# A nanobody interface on a bacterial nucleoside phosphorylase

A tyrosine at the end of a β-strand, followed directly by a phenylalanine, is the most conspicuous feature of the site examined here. The target is a bacterial pyrimidine/purine nucleoside phosphorylase, and the binder is a nanobody of 118 residues.

Target sequence: MDFTNATIIKKANVYFDGKVSSRTVVLPSGERKTLGFMMPGEYVFGTDAPELMELLAGQAEVRLKEEDPPKTYREGDTFSVPGKSSYSIRAITCLDYCCSYL

Starting nanobody: QVQLVESGGGLVQPGGSLRLSCVDSRSVSNINSRNWYRQAPGKERELVAALFSSGYARYADSVKGRFTISRDNAKNTVYLQMRDLKPEDTAVYYCNLDIVNLYGSNPWGQGTQVTVSS

This is the structural model for those sequences.
């Protein structure tokens, strides 16, 4: 599902030596999302607001808590992360994703 | 160019404690996370602890409850307090910053050796 009439913030968000990048999109409702890409690798991200991650392409293993067994996600899957928390993600392939900030 | 300098490593007996320090020479802003990694001989480098801008800390399962990451912004220093050290904690410890929009390589320290041996 495409976004229409959105504001696109031109400068990218870049993390981990350029292996993860995204663009911020603000919908007419004021809802903020990032459209991002990850190279294969392992990453940890912190959260301020709660997040909903949607995998648009690729395959990853995710742990919300480090002690959890990893859970595999693929195209079409989503996972939620509480605010003021973190997650680890192993991009098995390149990942295409949409992150919603709730 | 950002330079990170680790200190505080050494030889310690099992059950002992060490506090690692990492000083950032440039007082960098816009940091996603401040991290400690370690690499034991023959093993891949692994994340030990991460401190995020929110104040939330994440730890490797093997060190949770024994290690604490913290920072002193006035001194541009991040710490790793290690308690109840075990032989399997023996490694070179590296500090690292993930800097948002650096458009270059994130800085790594040169490492400090921690050896836990009876």
């Amino acid at each position: 599902m495409d976004f229409t009439n959105a504001t696109i913030i031109k400068k990218a968000n870049v993390y981990f030596d350029g292996k993860v990048s995204s663009r911020t999109v603000v919908l007419p409702s004021g809802e903020r999302k990032t459209l991002g890409f990850m190279m294969p690798g392992e990453y940890v991200f912190g959260t301020d607001a709660p997040e909903l991650m949607e995998l648009l392409a690729g395959q990853a293993e995710v742990r919300l808590k480090e002690e959890d067994p990893p859970k595999t996600y693929r195209e079409g899957d989503t996972f939620s992360v509480p605010g003021k928390s973190s997650y680890s993600i192993r991009a098995i392939t390149c990942l295409d994703y949409c992150c919603s900030y709730l | 160019q950002v330079q990170l300098v680790e200190s505080g490593g050494g030889l310690v007996q099992p059950g002992g404690s060490l506090r690692l320090s990492c000083v950032d020479s440039r007082s960098v802003s816009n940091i996603n996370s401040r991290n400690w990694y370690r690499q034991a001989p023959g093993k891949e480098r692994e994340l030990v602890a991460a401190l995020f801008s929110s104040g939330y800390a994440r730890y490797a399962d093997s060190v949770k409850g024994r290690f604490t990451i913290s920072r002193d912004n006035a001194k541009n220093t991040v710490y790793l307090q290690m308690r109840d050290l075990k032989p399997e904690d023996t490694a070179v410890y590296y500090c690292n910053l993930d800097i948002v929009n650096l458009y270059g390589s994130n800085p790594w320290g040169q490492g400090t050796q921690v050896t836990v041996s009876s």

Numbering is sequential along each chain and follows no antibody scheme. All structures and effects below are model predictions, untested by experiment.

The tyrosine is the target's Tyr15, in a stretch from Ala12 to Asp17 that faces the binder's CDR3. CDR2 lies over the target's strands at Val44–Gly46 and Lys84–Ser88 and reaches the loop bearing Glu66. Each round edits the best design so far and is judged against it.

## The CDR2 contact at Val44–Gly46 and the other loops

Round 1 makes F52Q in CDR2, where the binder's Phe52 rests on the target's Val44, Phe45, Gly46 and Ser86. Should the binder carry F52Q, its predicted affinity will fall steeply. The model finds no reliable binding arrangement. Glycine has no side chain, so Gly46 probably offers a flat surface that a ring covers better than a flexible amide.

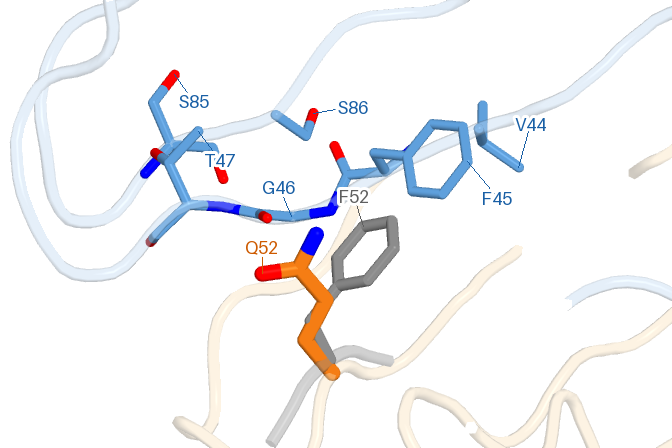
F52Q laid onto the earlier pose near target Val44–Thr47, Ser85 and Ser86, with the old side chain gray, the new one orange and the target blue. In every panel, a dashed line is a polar contact in that particular model; the text goes by what most predictions agree on, which may be fewer bonds.

Round 2 makes V28I in CDR1, where the binder's valine has no lasting contact with the target. In the V28I variant, the modelled hold is essentially unchanged. Isoleucine also stays clear of the target, so its extra carbon presumably has nothing to cover. Valine is kept.

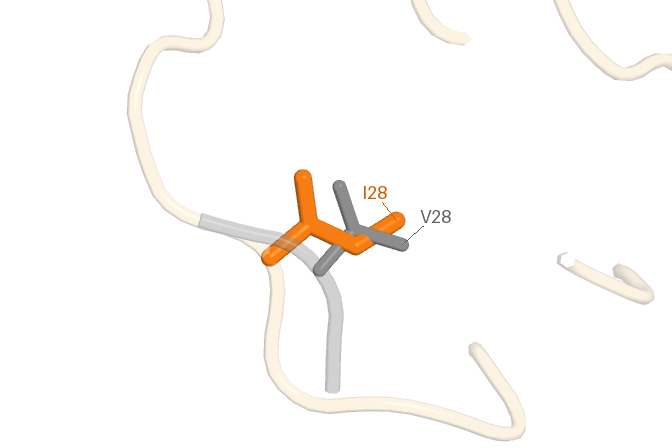
V28I, with no target residue close enough to be drawn.

Round 3 makes D98Q in CDR3. The binder's Asp98 lies against the target's Phe16 and hydrogen-bonds to its backbone. The D98Q change seems to help predicted binding, and it enters the best design so far.

Gln98 still lies against Phe16 but lacks the hydrogen bond. The binder's Asn101 gives up a bond to the target's Ala12 backbone while its Tyr103 gains one; its Asn32 slips off target Tyr15, and its Arg58 loses a bond to the target's Ser86 backbone. These contacts do not explain the gain, although removing a negative charge near the target's Asp17 may contribute.

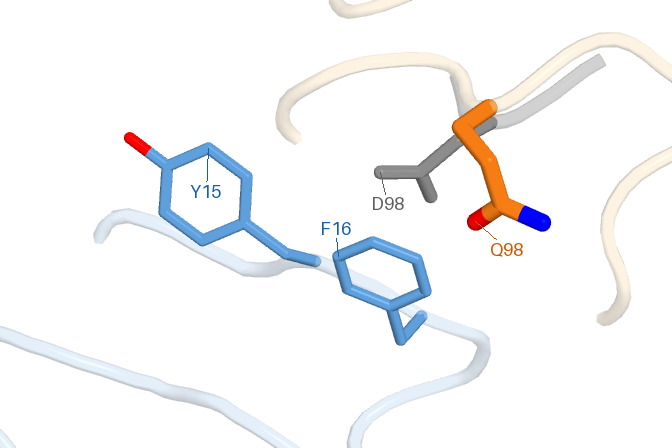
D98Q beside target Tyr15 and Phe16.

Round 4 makes F52D, replacing the binder's ring over target Val44–Gly46 and Ser86 with a short acid. Should the binder carry F52D, its affinity is expected to drop sharply. No dependable pose emerges. Aspartate would cover little of this patch, and burying its charge there is probably costly.

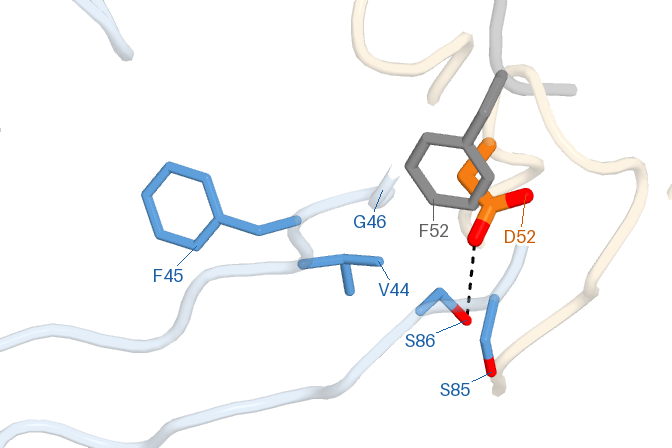
F52D near target Val44–Gly46, Ser85 and Ser86.

## CDR2 from the strands to the Glu66 loop

Round 5 makes R58F. The binder's Arg58 forms a salt bridge with the target's Glu66, leans on Glu66 and Tyr87, and hydrogen-bonds to Ser86, Ser88 and the backbone of Arg63 and Leu64. In the R58F variant, the computed hold is about the same, and arginine stays. Phenylalanine makes none of the polar contacts but settles against target Val44 and Glu66. Packing by a broad side chain can apparently make up for the lost network.

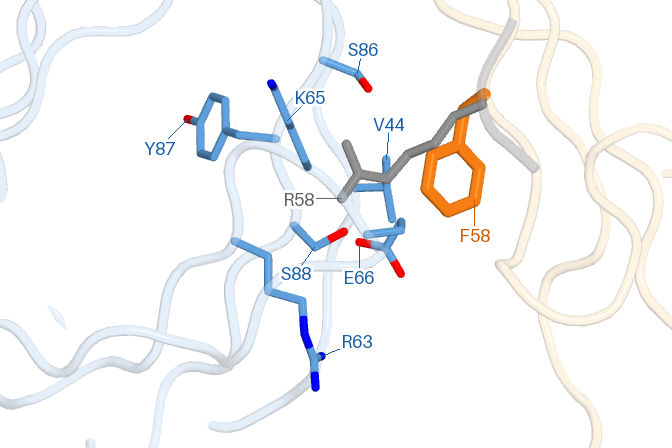
R58F among target Val44, Arg63, Lys65, Glu66 and Ser86–Ser88.

Round 6 makes F52N, again at the binder's phenylalanine on target Val44–Gly46 and Ser86. The F52N change seems to hurt predicted binding badly. The model cannot place this variant with confidence. Asparagine resembles aspartate without the charge, so the trouble is likely to include the missing nonpolar surface.

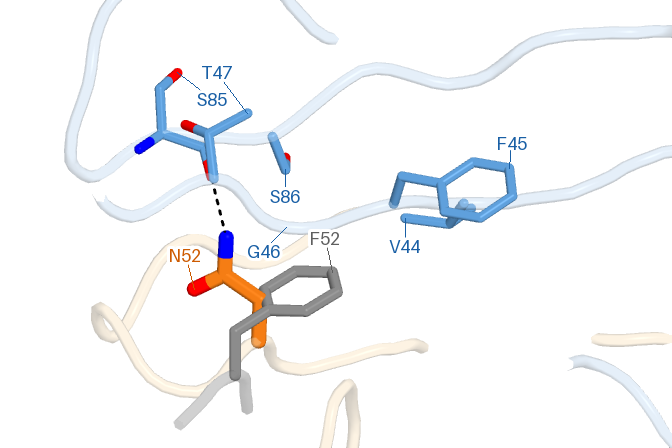
F52N near target Val44–Thr47, Ser85 and Ser86.

Round 7 makes R58S, shortening the binder side chain that pairs with target Glu66 and bonds to Ser86 and Ser88. Should the binder carry R58S, its modelled affinity will fall a long way. Serine only grazes the target's Ser86. It seems too small to supply either arginine's polar network or phenylalanine's packing.

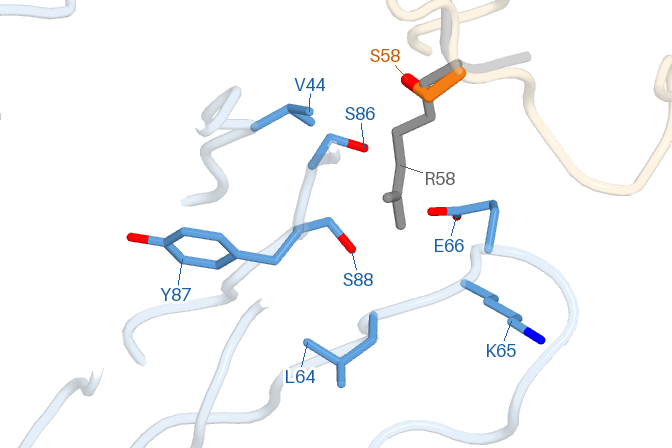
R58S facing target Val44, Leu64–Glu66 and Ser86–Ser88.

## CDR1 between Tyr15 and Phe45

Round 8 makes N32Y. In the best design so far, the binder's Asn32 merely brushes the target's Phe16 and Val44–Gly46. In the N32Y variant, the predicted hold is stronger, and the edit is carried forward with D98Q.

Tyr32 packs against target Tyr15 and Phe45 and hydrogen-bonds to the Gly46 backbone. The binder's Arg58 now presses on target Ser86 and regains its backbone bond there, while the binder's Tyr103 loses its bond to target Ala12. Tyrosine plausibly suits this spot because it offers a ring to aromatic neighbours and can also satisfy a polar backbone group.

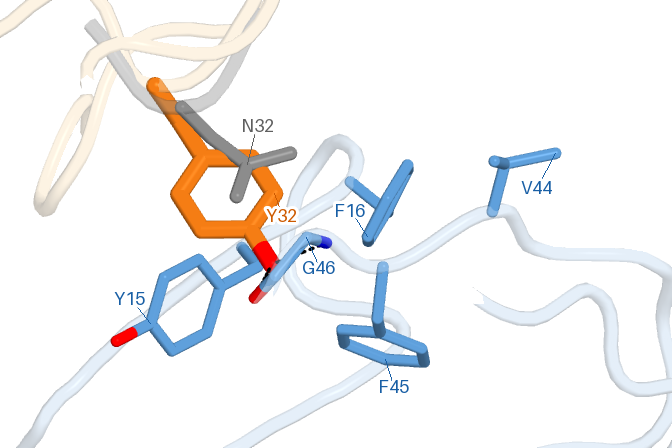
N32Y beside target Tyr15, Phe16 and Val44–Gly46.

Round 9 makes Y32R, replacing the binder's tyrosine that touches target Tyr15, Phe45 and the Gly46 backbone. The Y32R change seems to do great harm to computed binding. Arginine makes only glancing contact with Tyr15, and the binder's Arg58 no longer packs against target Ser86. Arginine can stack on aromatic rings, but here it apparently finds no such fit.

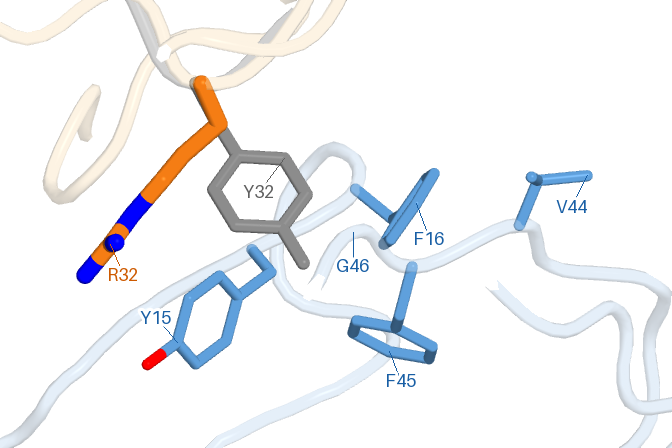
Y32R beside target Tyr15, Phe16 and Val44–Gly46.

## CDR2 along the strands and CDR3 at Phe16

Round 10 makes R58K. The binder's Arg58 now contacts the target from Arg63 to Glu66 and from Ser86 to Ser88. Should the binder carry R58K, its affinity is predicted to fall. Lysine preserves the Glu66 salt bridge and the Ser88 bond and touches Val44, but loses the other contacts. Charge alone thus appears insufficient: a slender chain ending in an amine lacks the broad, flat group that arginine and phenylalanine share.

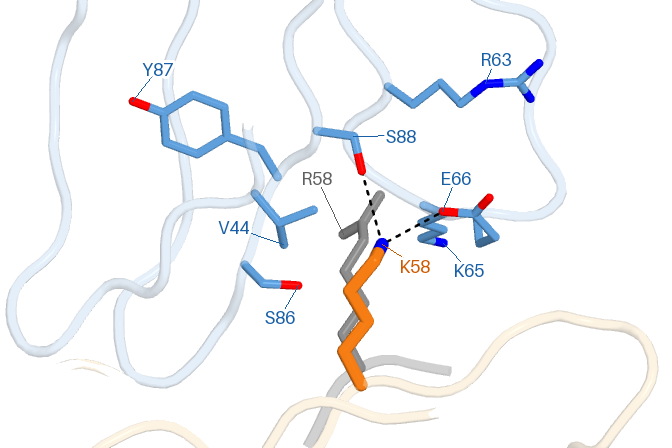
R58K among target Val44, Arg63, Lys65, Glu66 and Ser86–Ser88.

Round 11 makes Y56D in CDR2, where the binder's tyrosine lies along target Lys84, Ser85 and Ser86. In the Y56D variant, the modelled hold is weaker.

Aspartate touches Ser85 and hydrogen-bonds to Ser86, but forms no salt bridge with Lys84, which the binder's Ser54 now contacts. The binder's Gln98 also gains a bond to the target's Phe16 backbone, and its Asp61 moves away from the like charge of target Glu67. The ring's coverage of the strand is probably worth more than these gains together.

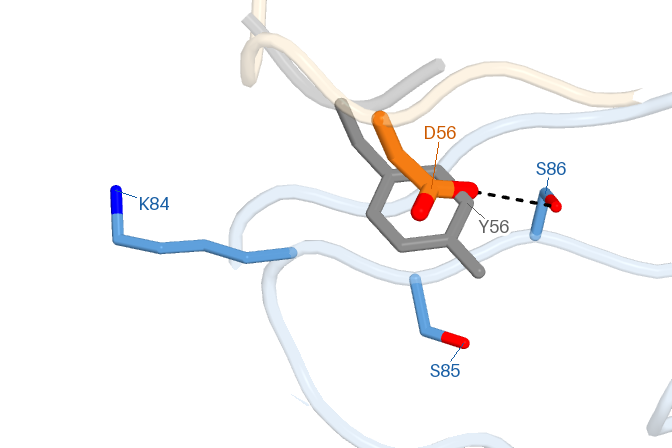
Y56D along target Lys84, Ser85 and Ser86.

Round 12 makes Q98F in CDR3, where the binder's glutamine rests on target Phe16. The Q98F change seems to weaken predicted binding severely. The new ring meets target Val44 instead of Phe16, which suggests that the binder has shifted. The position may lack room for a rigid ring, while accepting the slimmer aspartate and glutamine.

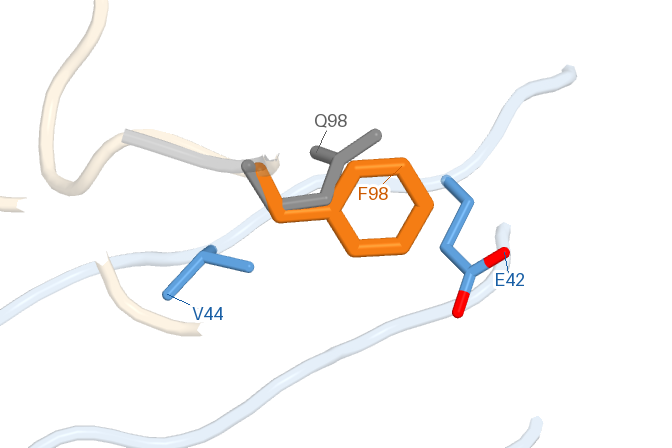
Q98F near target Glu42 and Val44, with the old binder laid onto the new pose.

Round 13 makes F52V, putting a small nonpolar residue in place of the binder's ring on target Val44–Gly46 and Ser86. Should the binder carry F52V, its computed affinity will fall heavily.

Valine reaches only Gly46, and its neighbours rearrange. The binder's Leu47 leaves target Val44, its Tyr56 leaves Ser86, and its Arg58 moves onto Val44 and loses the Glu66 salt bridge. New bonds from binder Tyr56 to the target's Lys84 backbone and from the binder's Tyr59 backbone to Glu66 do not compensate. Together with the polar substitutions, this suggests that position 52 needs size and shape as well as hydrophobicity.

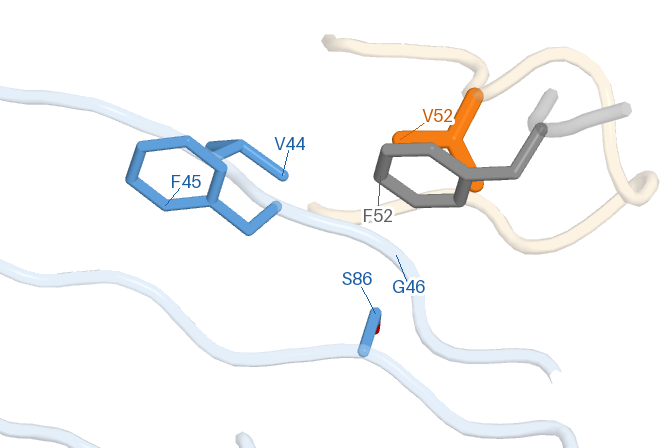
F52V over target Val44–Gly46 and Ser86.

Round 14 repeats R58S, now with Tyr32 in the binder and Arg58 engaging the target's Arg63–Glu66 and Ser86–Ser88. In this R58S variant, the predicted hold is far weaker. Serine just skims target Val44 and Ser86. The added CDR1 contact apparently cannot offset the space left by so short a side chain.

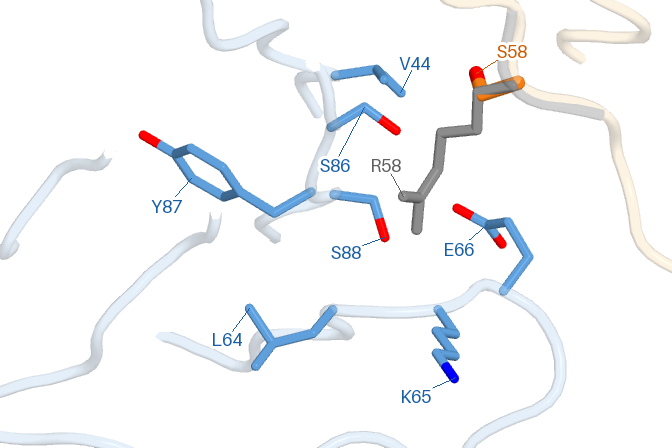
R58S near target Val44, Leu64–Glu66 and Ser86–Ser88.

## CDR3 and CDR1 along the Ala12–Asp17 stretch

Round 15 makes N101I in CDR3. The binder's Asn101 hydrogen-bonds to the backbone of target Val14 through both its main chain and its side chain. The N101I change seems to hurt modelled binding greatly. Isoleucine scarcely meets Val14, and the binder's Tyr103 comes away from it too. Isoleucine cannot make the side-chain bond, and its branched shape may also disturb the backbone pairing that positions the loop.

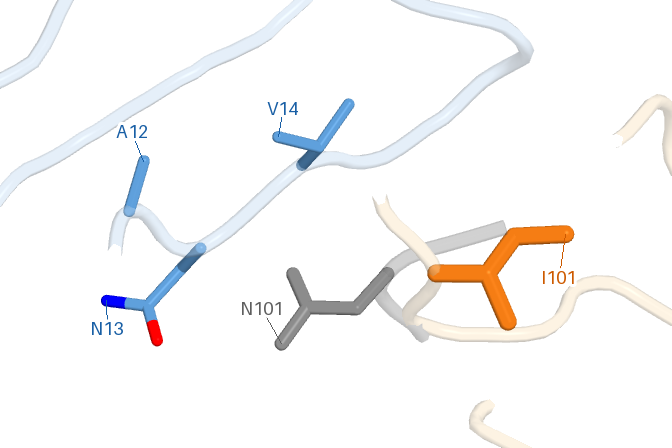
N101I beside target Ala12, Asn13 and Val14.

Round 16 makes S105T, at a CDR3 serine in only marginal contact with target Asp17. Should the binder carry S105T, its affinity is expected to hold roughly steady. Threonine is just as loosely engaged, so its extra methyl group probably adds nothing to the interface. Serine is retained.

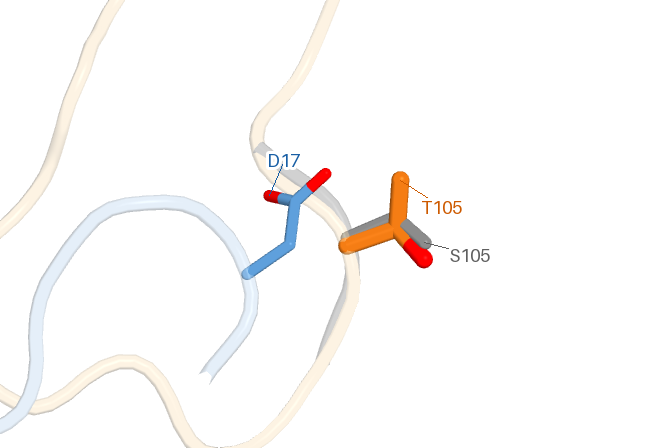
S105T near target Asp17.

Round 17 makes Y103H in CDR3, where the binder's tyrosine lies on target Val14. In the Y103H variant, the computed hold is weaker. Histidine keeps no stable contact with the target, although the binder's Asn106 now packs against target Asp17. The smaller, more polar ring is likely a poorer cover for valine's methyl groups.

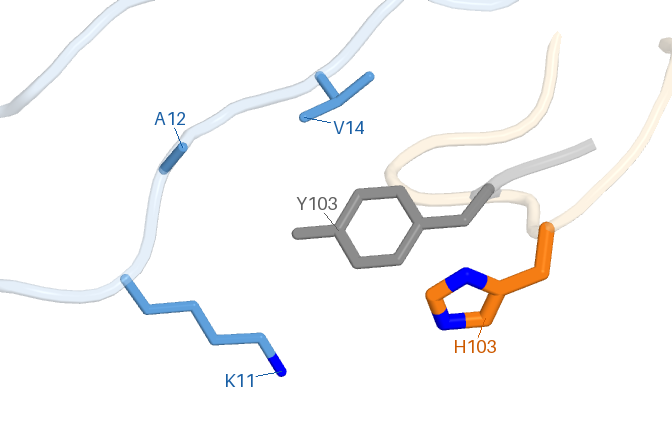
Y103H near target Lys11, Ala12 and Val14.

Round 18 makes Y32K in CDR1, where the binder's tyrosine packs on target Tyr15 and Phe45 and bonds to Gly46. The Y32K change seems to hurt predicted binding. Lysine only brushes Tyr15; the binder's Arg58 stops packing on target Ser86, and its Ser54 meets target Lys84. As with arginine, a flexible cation appears ill suited to this aromatic spot, though the contacts do not show why lysine costs less.

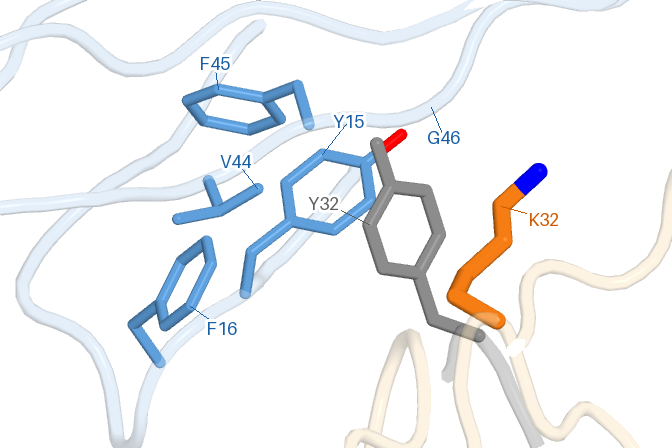
Y32K beside target Tyr15, Phe16 and Val44–Gly46.

## The interface as a whole

The best design overall is N32Y/D98Q. Its predicted binding is far better than that of the starting nanobody, and its interface is modelled with confidence.

Final nanobody: QVQLVESGGGLVQPGGSLRLSCVDSRSVSNIYSRNWYRQAPGKERELVAALFSSGYARYADSVKGRFTISRDNAKNTVYLQMRDLKPEDTAVYYCNLQIVNLYGSNPWGQGTQVTVSS

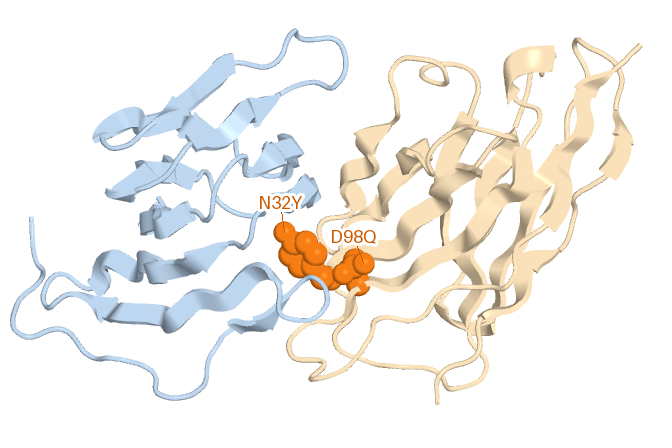
The final complex, with the target pale blue, the binder pale orange and the side chains changed by N32Y/D98Q as orange spheres.

The predictions favor a binder that covers this site with aromatic rings: phenylalanine at position 52 over the target's Val44–Gly46, and tyrosines at 32 against Tyr15 and Phe45, at 56 along Lys84–Ser86, and at 103 on Val14. Binder position 58 calls for a large side chain with a flat group beside target Glu66, either arginine or, in the one background tried, phenylalanine. In CDR3, the model prefers glutamine at 98 against target Phe16 and asparagine at 101 bonded to the Val14 backbone.

The predictions argue against small or polar replacements at binder position 52, positive charge at 32, serine or lysine at 58, aspartate at 56, phenylalanine at 98, isoleucine at 101 and histidine at 103. Conservative edits at 28 and 105, which have little or no contact with the target, are expected to make little difference.